Q: How does a nanobody grip a helical surface where acidic and basic side chains surround a few greasy ones? The target is the TrmB C-terminal domain-containing protein, a transcription regulator from unclassified Theionarchaea.

Target: MHPAALRVLQNTYKLLITLEHMADIIVNRKSFKLLPRMTRDFIRRASKEIDIITRSFTWVDDETLEALYVLINKGIKIRIVGKYGDESKEVIKNLLKLGAIVKLHEFAGEARFMIIDEKEVVFAIREPLTPTERHYVGILIKDESAAKVVKQYIFDAIFKEAEEAEYVVS

Starting nanobody: QVQLQESGGGLVQPGGSLRLSCAASGSTFSESAVGWYRQVPGKERELVATILTDGSTFFADSARGRFTISRGNAKNTVYLQMNNLKPEDTAVYYCWSLYIRDDITETWGQGTQVTVSS

Here is the predicted structure of the unmutated complex.
């Protein structure tokens, strides 16, 4: 197992233990079917920063790019780590042009989430809908302590090890 | 290619209203985010209001509740209705357009002066 993958798994384990301890305290948890347009609604909630771990970048449609551009021009810091794929190349280039910080990590997407203002986290979980179709279940946790733990133990760890996307897509 | 031309600026007393218009030329207006920024001399240009291609809007905190934005796609025009104007709203207001479908193209108008003074 690659050392970076081991660190991600170890930090994910620490997160799950921490969230389990907090689950009895966190009452504002919701599960729902995650639709693509809801990602834009979550992004629009930001007033300071957004930190995203994703697998592919193909969920970033034109409307999402427009929203991200406006947020960046309002001074909101946007950082995204994802896994490189040729199908994402043009989206990654566009994100960089908008002023988002984009990095690549081979094991990104093993934990998919968005952290908003270190106050909320939205997890995206893919599950089978049919034998040939999948959908995403979203879990929203509105809790500053949980959001900071996810940022510290998962996002920051992966972000530090990730590669600058500019050097890959240029 | 989009070209933007603002109109409707001028001198107004505190508490007054102005309606800015921006006429766009070019084939991409309906597929572009559009809006208004403003600039006070010596400061950076700041967002006032935008309307995206999906119809959602963004406002600066200073504009929320006093300003409204709309677009008329038939006339390739974006409007900013400014109500209850204050001296701190004095600035050059720029029409803005963002087209991102093929390549990211940001376009600015020449600006129109809004002065709020007694």

A: It must cover the nonpolar patches without stranding charges. Every structure here, and every verdict on binding, is computed rather than measured. Numbering is sequential along each chain. Swaps are always in the nanobody, and each design is compared with the parent sequence, the best so far.

Q: Do leucine in place of Ile100 and histidine in place of Glu106 hurt binding?

A: Yes, predicted binding falls sharply. In the parent's CDR3, Ile100 rests against target Asp62, Leu65 and Glu66, while Glu106 hydrogen-bonds to target Tyr69. The variant has no reliable placement, so neither swap can be singled out.

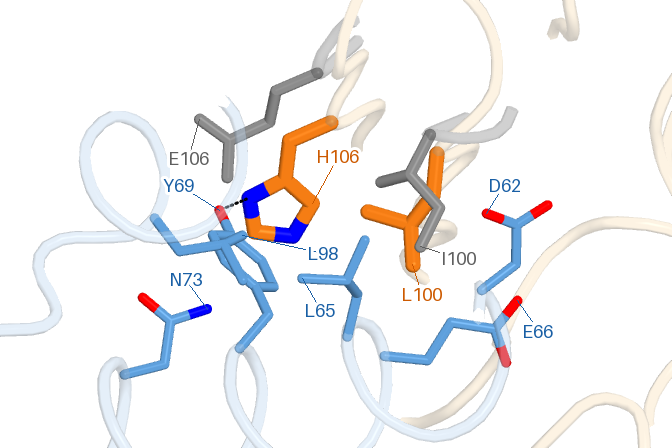
Leucine at 100 and histidine at 106 near target Leu65, Glu66 and Tyr69, with old side chains gray, new ones orange and target residues blue. The close-ups each come from a single predicted structure, whose polar contacts are dashed; the description keeps to bonds found in a majority of the models.

Q: With arginine in place of Thr50, histidine in place of Asp54 and isoleucine in place of Leu98, binding stays about equal. True or false?

A: False; it is predicted to be far worse, with no dependable pose. Histidine gives up the charge behind Asp54's salt bridge to target Arg40. Arginine adds bulk near target Val70, and isoleucine reshapes a contact with target Tyr69.

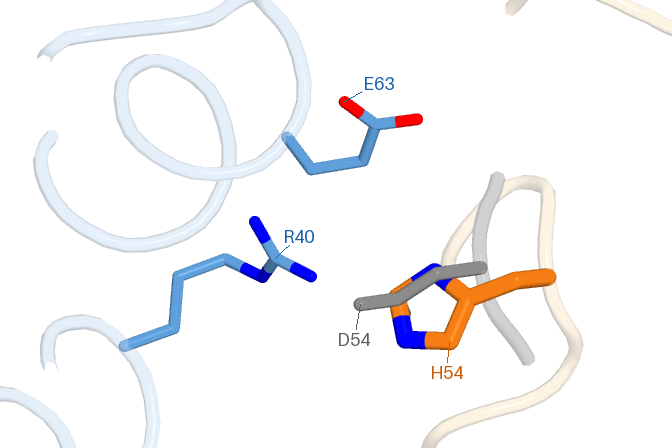
Histidine in place of Asp54, overlaid on the parent's pose, near target Arg40 and Glu63.

Q: Consider asparagine in place of Glu31. Does it raise, lower or preserve binding?

A: It raises predicted binding and is carried forward. Either CDR1 side chain only grazes target Glu66, though the nanobody's Thr50 now meets target Val70. That leaves the cause unclear.

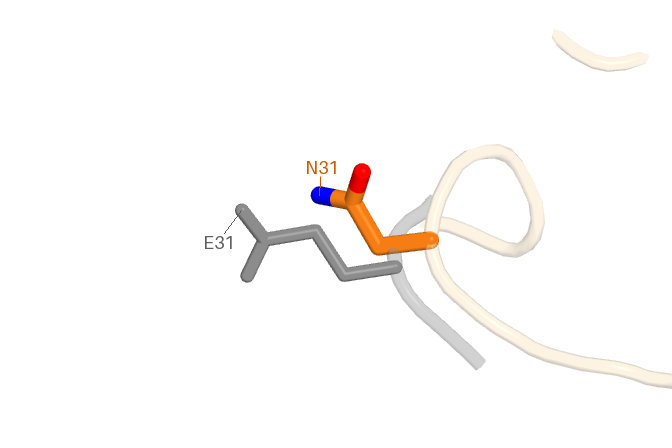
Asparagine in place of Glu31, with no target residue close enough to draw.

Q: Does glycine in place of Ser56 make the nanobody stickier?

A: No, it is modelled as about equally sticky, so the parent stays. Both residues merely brush target Arg44, and a new backbone hydrogen bond from the nanobody's Ala33 to target Glu66 brings no evident gain.

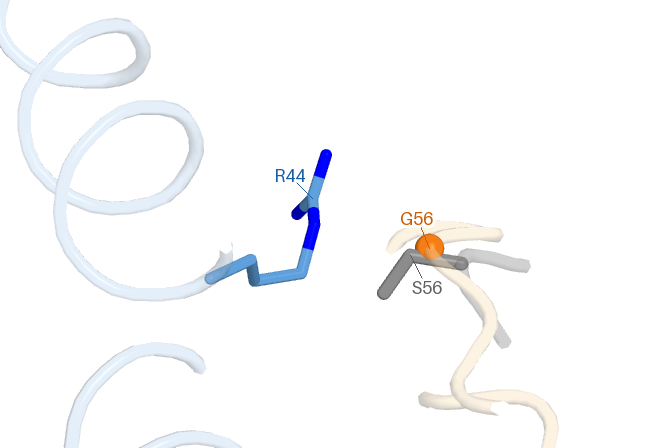
Glycine in place of Ser56, near target Arg44.

Q: In what direction, if any, do asparagine in place of Ser32 and phenylalanine in place of Glu106 move binding?

A: Steeply downward, by prediction, and the pose becomes uncertain. Ser32 hardly reaches target Glu66, whereas Glu106 hydrogen-bonds to target Tyr69. Phenylalanine cannot keep that bond, a plausible but unisolated cause.

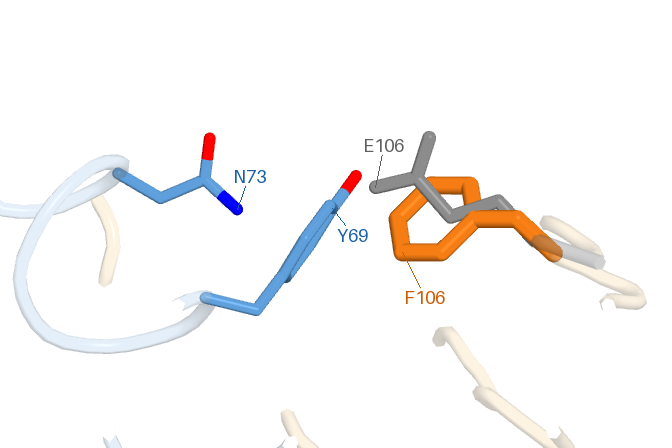
Phenylalanine in place of Glu106, overlaid on the parent's pose, near target Tyr69 and Asn73.

Q: Do isoleucine in place of Leu98 and glutamine in place of Asp103 hurt binding?

A: Yes, predicted binding drops. Isoleucine still touches target Tyr69, but neutral glutamine loses Asp103's salt bridge to target Lys97. The nanobody's Ile100 also slips off target Asp62, and its Glu106 stops packing against Tyr69, suggesting a shifted CDR3.

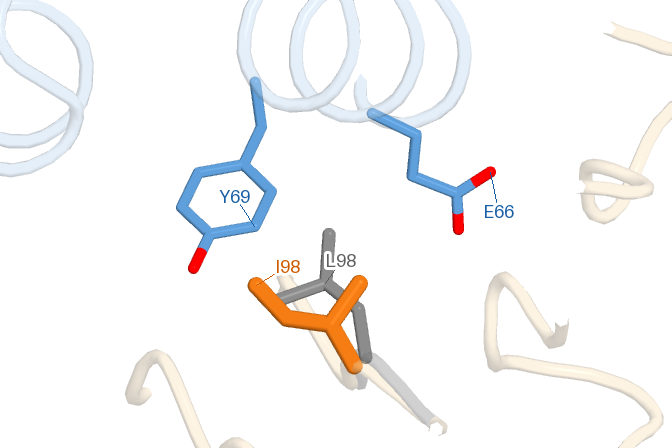
Isoleucine in place of Leu98, near target Glu66 and Tyr69.

Q: Threonine in place of Ser56, arginine in place of Leu98 and phenylalanine in place of Ile100 leave binding about equal. True or false?

A: False; computed binding is much worse, without a credible pose. Ser56 is peripheral, but Leu98 and Ile100 cover target Tyr69 and Leu65. A charge and a bulky ring may fit poorly there.

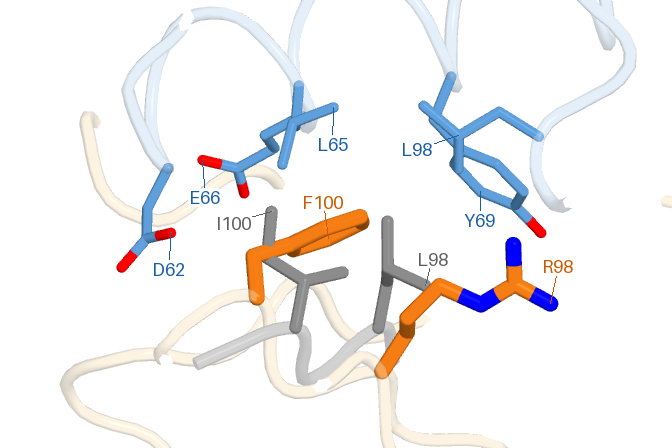
Arginine at 98 and phenylalanine at 100, near target Leu65, Glu66 and Tyr69.

Q: Consider histidine in place of Thr53. Does it raise, lower or preserve binding?

A: It lowers predicted binding. Thr53, in CDR2, holds target Glu66 through backbone and side-chain hydrogen bonds. Histidine keeps both and also bonds to target Glu63, so the contacts don't explain the loss.

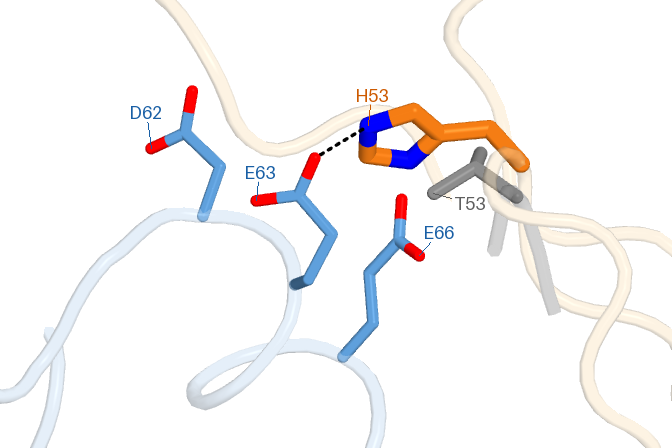
Histidine in place of Thr53, near target Asp62, Glu63 and Glu66.

Q: Does arginine in place of Asp102 make the nanobody stickier?

A: No, predicted stickiness is about the same. Asp102 has no stable partner and arginine just skims target Asn94, which probably explains why reversing the charge matters so little.

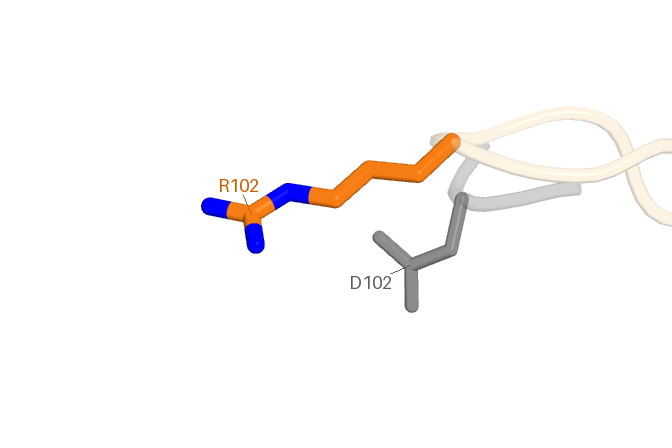
Arginine in place of Asp102, with no target residue close enough to draw.

Q: Which way, if at all, does lysine in place of Arg101 move binding?

A: Predicted binding stays put, as does the parent. Arginine's salt bridge to target Asp62 dwindles to a glancing touch, so that pairing seems dispensable.

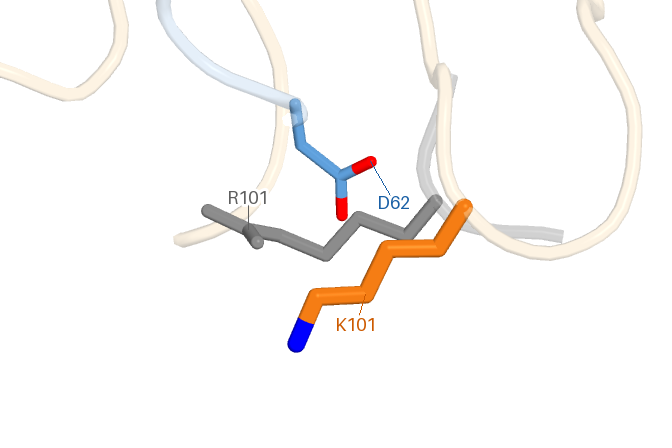
Lysine in place of Arg101, near target Asp62.

Q: Do glutamate in place of Thr53 and glutamate in place of Leu98 hurt binding?

A: Yes, severely in the prediction, which finds no convincing pose. Thr53 bonds to target Glu66 and Leu98 lies against target Tyr69. Both new carboxylates would sit near Glu66, where repulsion is likely.

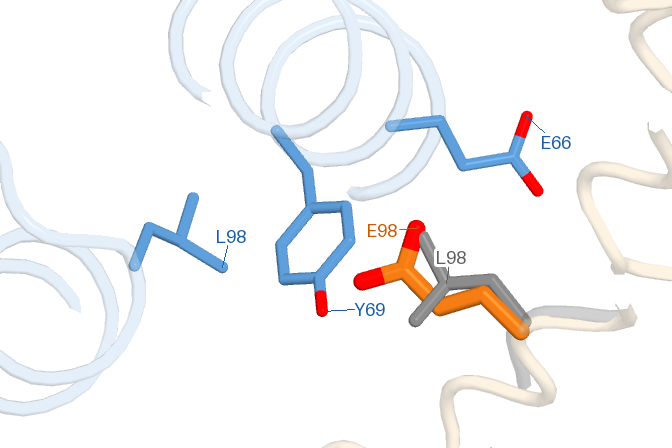
Glutamate in place of Leu98, overlaid on the parent's pose, near target Glu66 and Tyr69.

Q: With aspartate in place of Asn31, glycine in place of Ser32 and leucine in place of Phe58, binding stays about equal. True or false?

A: False; predicted binding improves, making this the parent sequence. Leucine keeps phenylalanine's contacts with target Arg44, Val70 and Leu71 but leaves target Ala67. Asp31 has no lasting contact, and Gly32, like serine, grazes target Glu66. That glutamate gains a backbone hydrogen bond from the nanobody's Ala33 but loses packing from its Thr53. Smaller residues may seat better, though no swap is isolated.

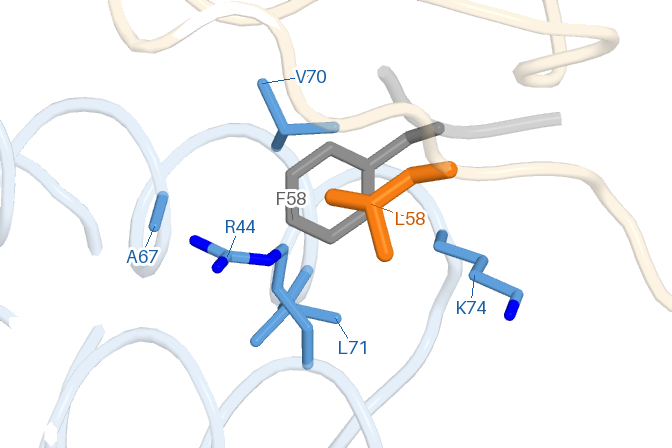
Leucine in place of Phe58, near target Arg44, Ala67, Val70 and Leu71.

Q: Consider tyrosine in place of Phe59 with serine in place of Ile100. Do they raise, lower or preserve binding?

A: They lower predicted binding greatly, leaving the pose unresolved. Phe59 bonds to target Lys74 through its backbone, which tyrosine shares. Serine is the likelier cause, being too small and polar to mimic isoleucine against target Leu65 and Glu66.

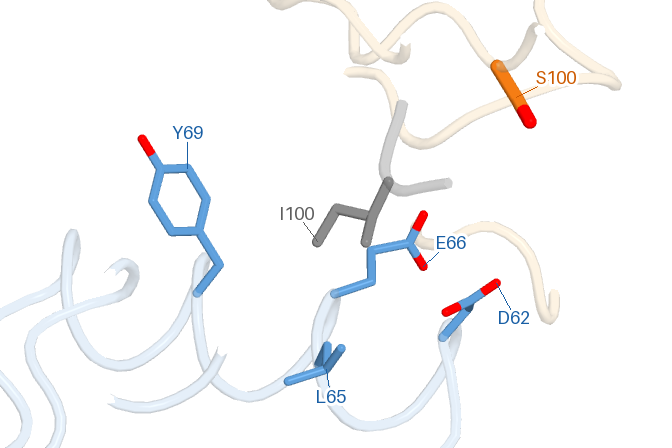
Serine in place of Ile100, overlaid on the parent's pose, near target Leu65 and Glu66.

Q: Does aspartate in place of Glu106 make the nanobody stickier?

A: No, it is predicted to be less sticky. Aspartate keeps the hydrogen bond to target Tyr69 but, being one carbon shorter, no longer lies against that residue. Length apparently matters here.

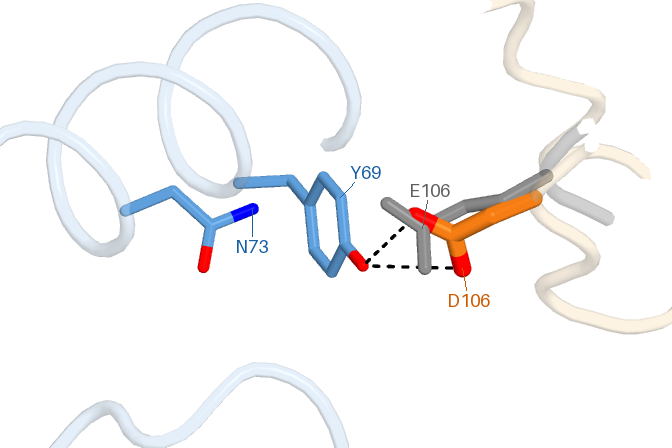
Aspartate in place of Glu106, near target Tyr69 and Asn73.

Q: In what direction, if any, do glycine in place of Ser56 and valine in place of Leu58 move binding?

A: Upward, by prediction, and both join the parent sequence. Glycine gives up the hydrogen bond and packing that Ser56 now has with target Arg44, while valine keeps leucine's contacts with target Arg44, Val70 and Leu71. Glycine alone changed little earlier, which hints at valine, but that was in a different parent.

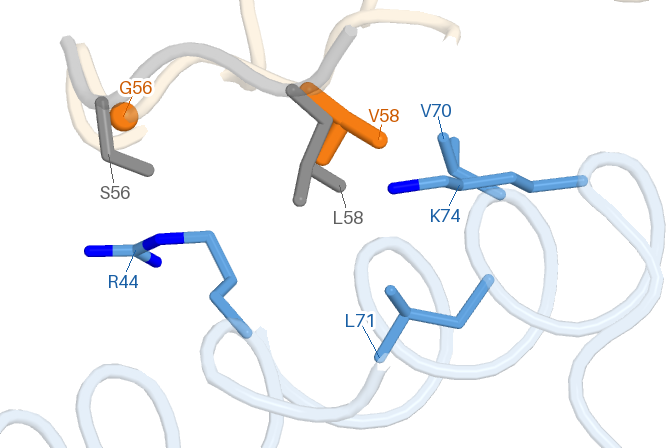
Glycine at 56 and valine at 58, near target Arg44, Val70 and Leu71.

Q: Do phenylalanine in place of Leu52, serine in place of Ile104 and leucine in place of Glu106 hurt binding?

A: Yes, predicted binding falls heavily. Phenylalanine adds target Arg44 to Leu52's contacts with target Glu66, Ala67 and Val70. Serine gains a backbone bond to target Tyr69 but abandons target Lys97 and Leu98, and leucine loses Glu106's bond to Tyr69. The nanobody's Val58 also leaves Val70, and its Tyr37 releases target Asn73, which its Leu47 now touches.

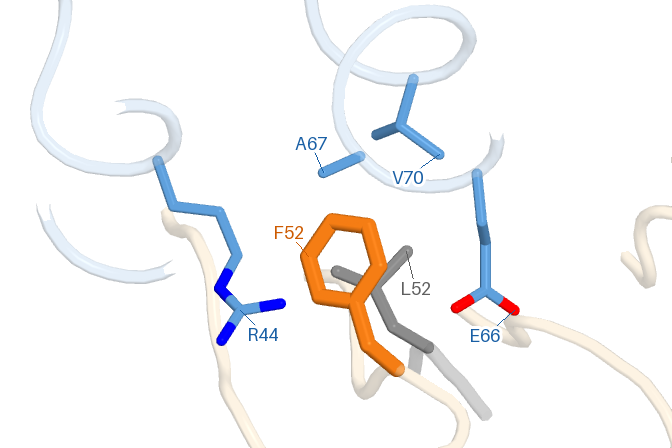
Phenylalanine in place of Leu52, near target Arg44, Glu66, Ala67 and Val70.

Q: Isoleucine in place of Leu52 and arginine in place of Val58 leave binding about equal. True or false?

A: False; modelled binding is far worse, with no trustworthy placement. Both original residues cover target Val70. Arginine would bring positive charge to that greasy patch, beside target Arg44, though isoleucine's branching may also interfere.

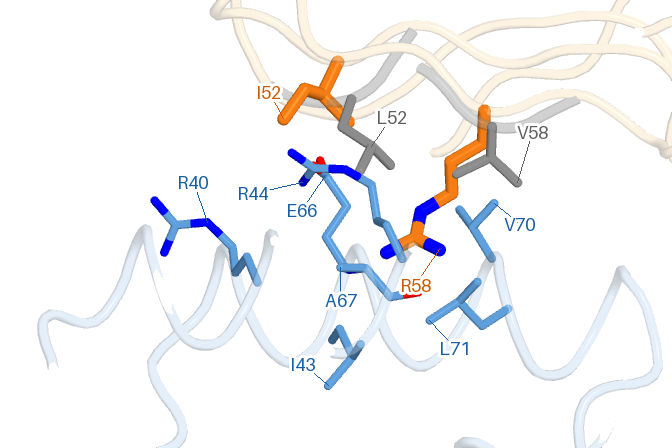
Isoleucine at 52 and arginine at 58, overlaid on the parent's pose, near target Arg44, Val70 and Leu71.

Q: Consider serine in place of Thr50, serine in place of Asp54 and phenylalanine in place of Ile100. Do they raise, lower or preserve binding?

A: They lower predicted binding drastically, and no firm pose emerges. The serines remove Thr50's methyl group near target Val70 and Asp54's charge, which pairs with target Arg40 and Arg44. Phenylalanine may crowd target Leu65 and Glu66.

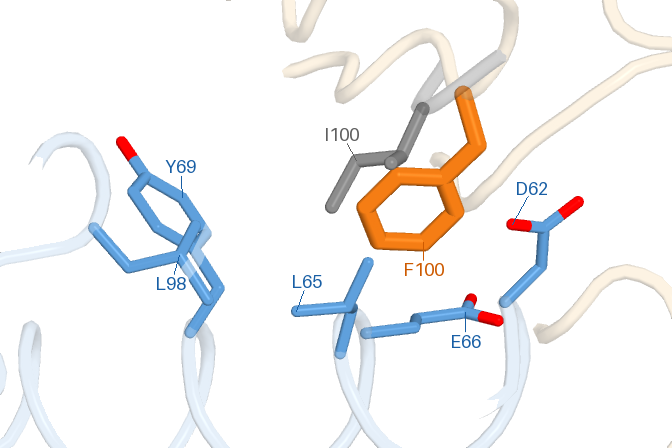
Phenylalanine in place of Ile100, near target Leu65, Glu66 and Tyr69.

Q: Which design comes out best?

A: The one carrying Asp31, Gly32, Gly56 and Val58, predicted to bind far better than the start, with a confidently modelled interface: QVQLQESGGGLVQPGGSLRLSCAASGSTFSDGAVGWYRQVPGKERELVATILTDGGTVFADSARGRFTISRGNAKNTVYLQMNNLKPEDTAVYYCWSLYIRDDITETWGQGTQVTVSS

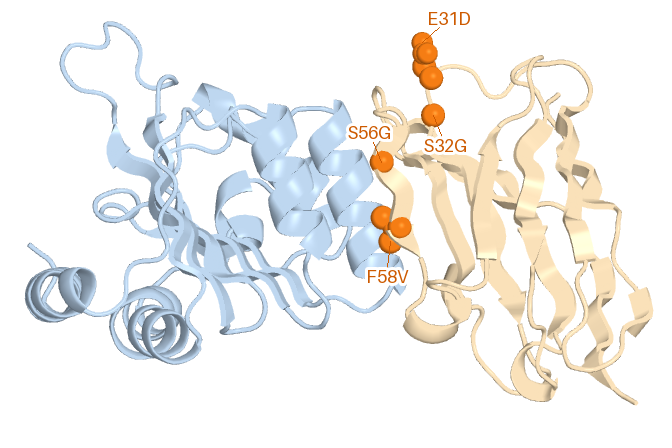
The final complex, with target pale blue, nanobody pale orange and side chains that differ from the start as orange spheres.

Q: What does this target want from a binder?

A: The predictions favor compact side chains around target Val70, supplied by nanobody Thr50, Leu52 and Val58. They also favor aliphatic residues at nanobody positions 98, 100 and 104, covering target Leu65, Tyr69 and Leu98.

Among polar contacts, they favor threonine at 53 for target Glu66, a full-length glutamate at 106 for target Tyr69, and aspartates at 54 and 103 for the target's arginines and Lys97. Nanobody positions 101 and 102 look tolerant.

Avoid charges or added bulk on the nonpolar patches, and acids pressed against target Glu66. The preferences at 53 and 106 rest on single swaps; most others are inferred from combinations.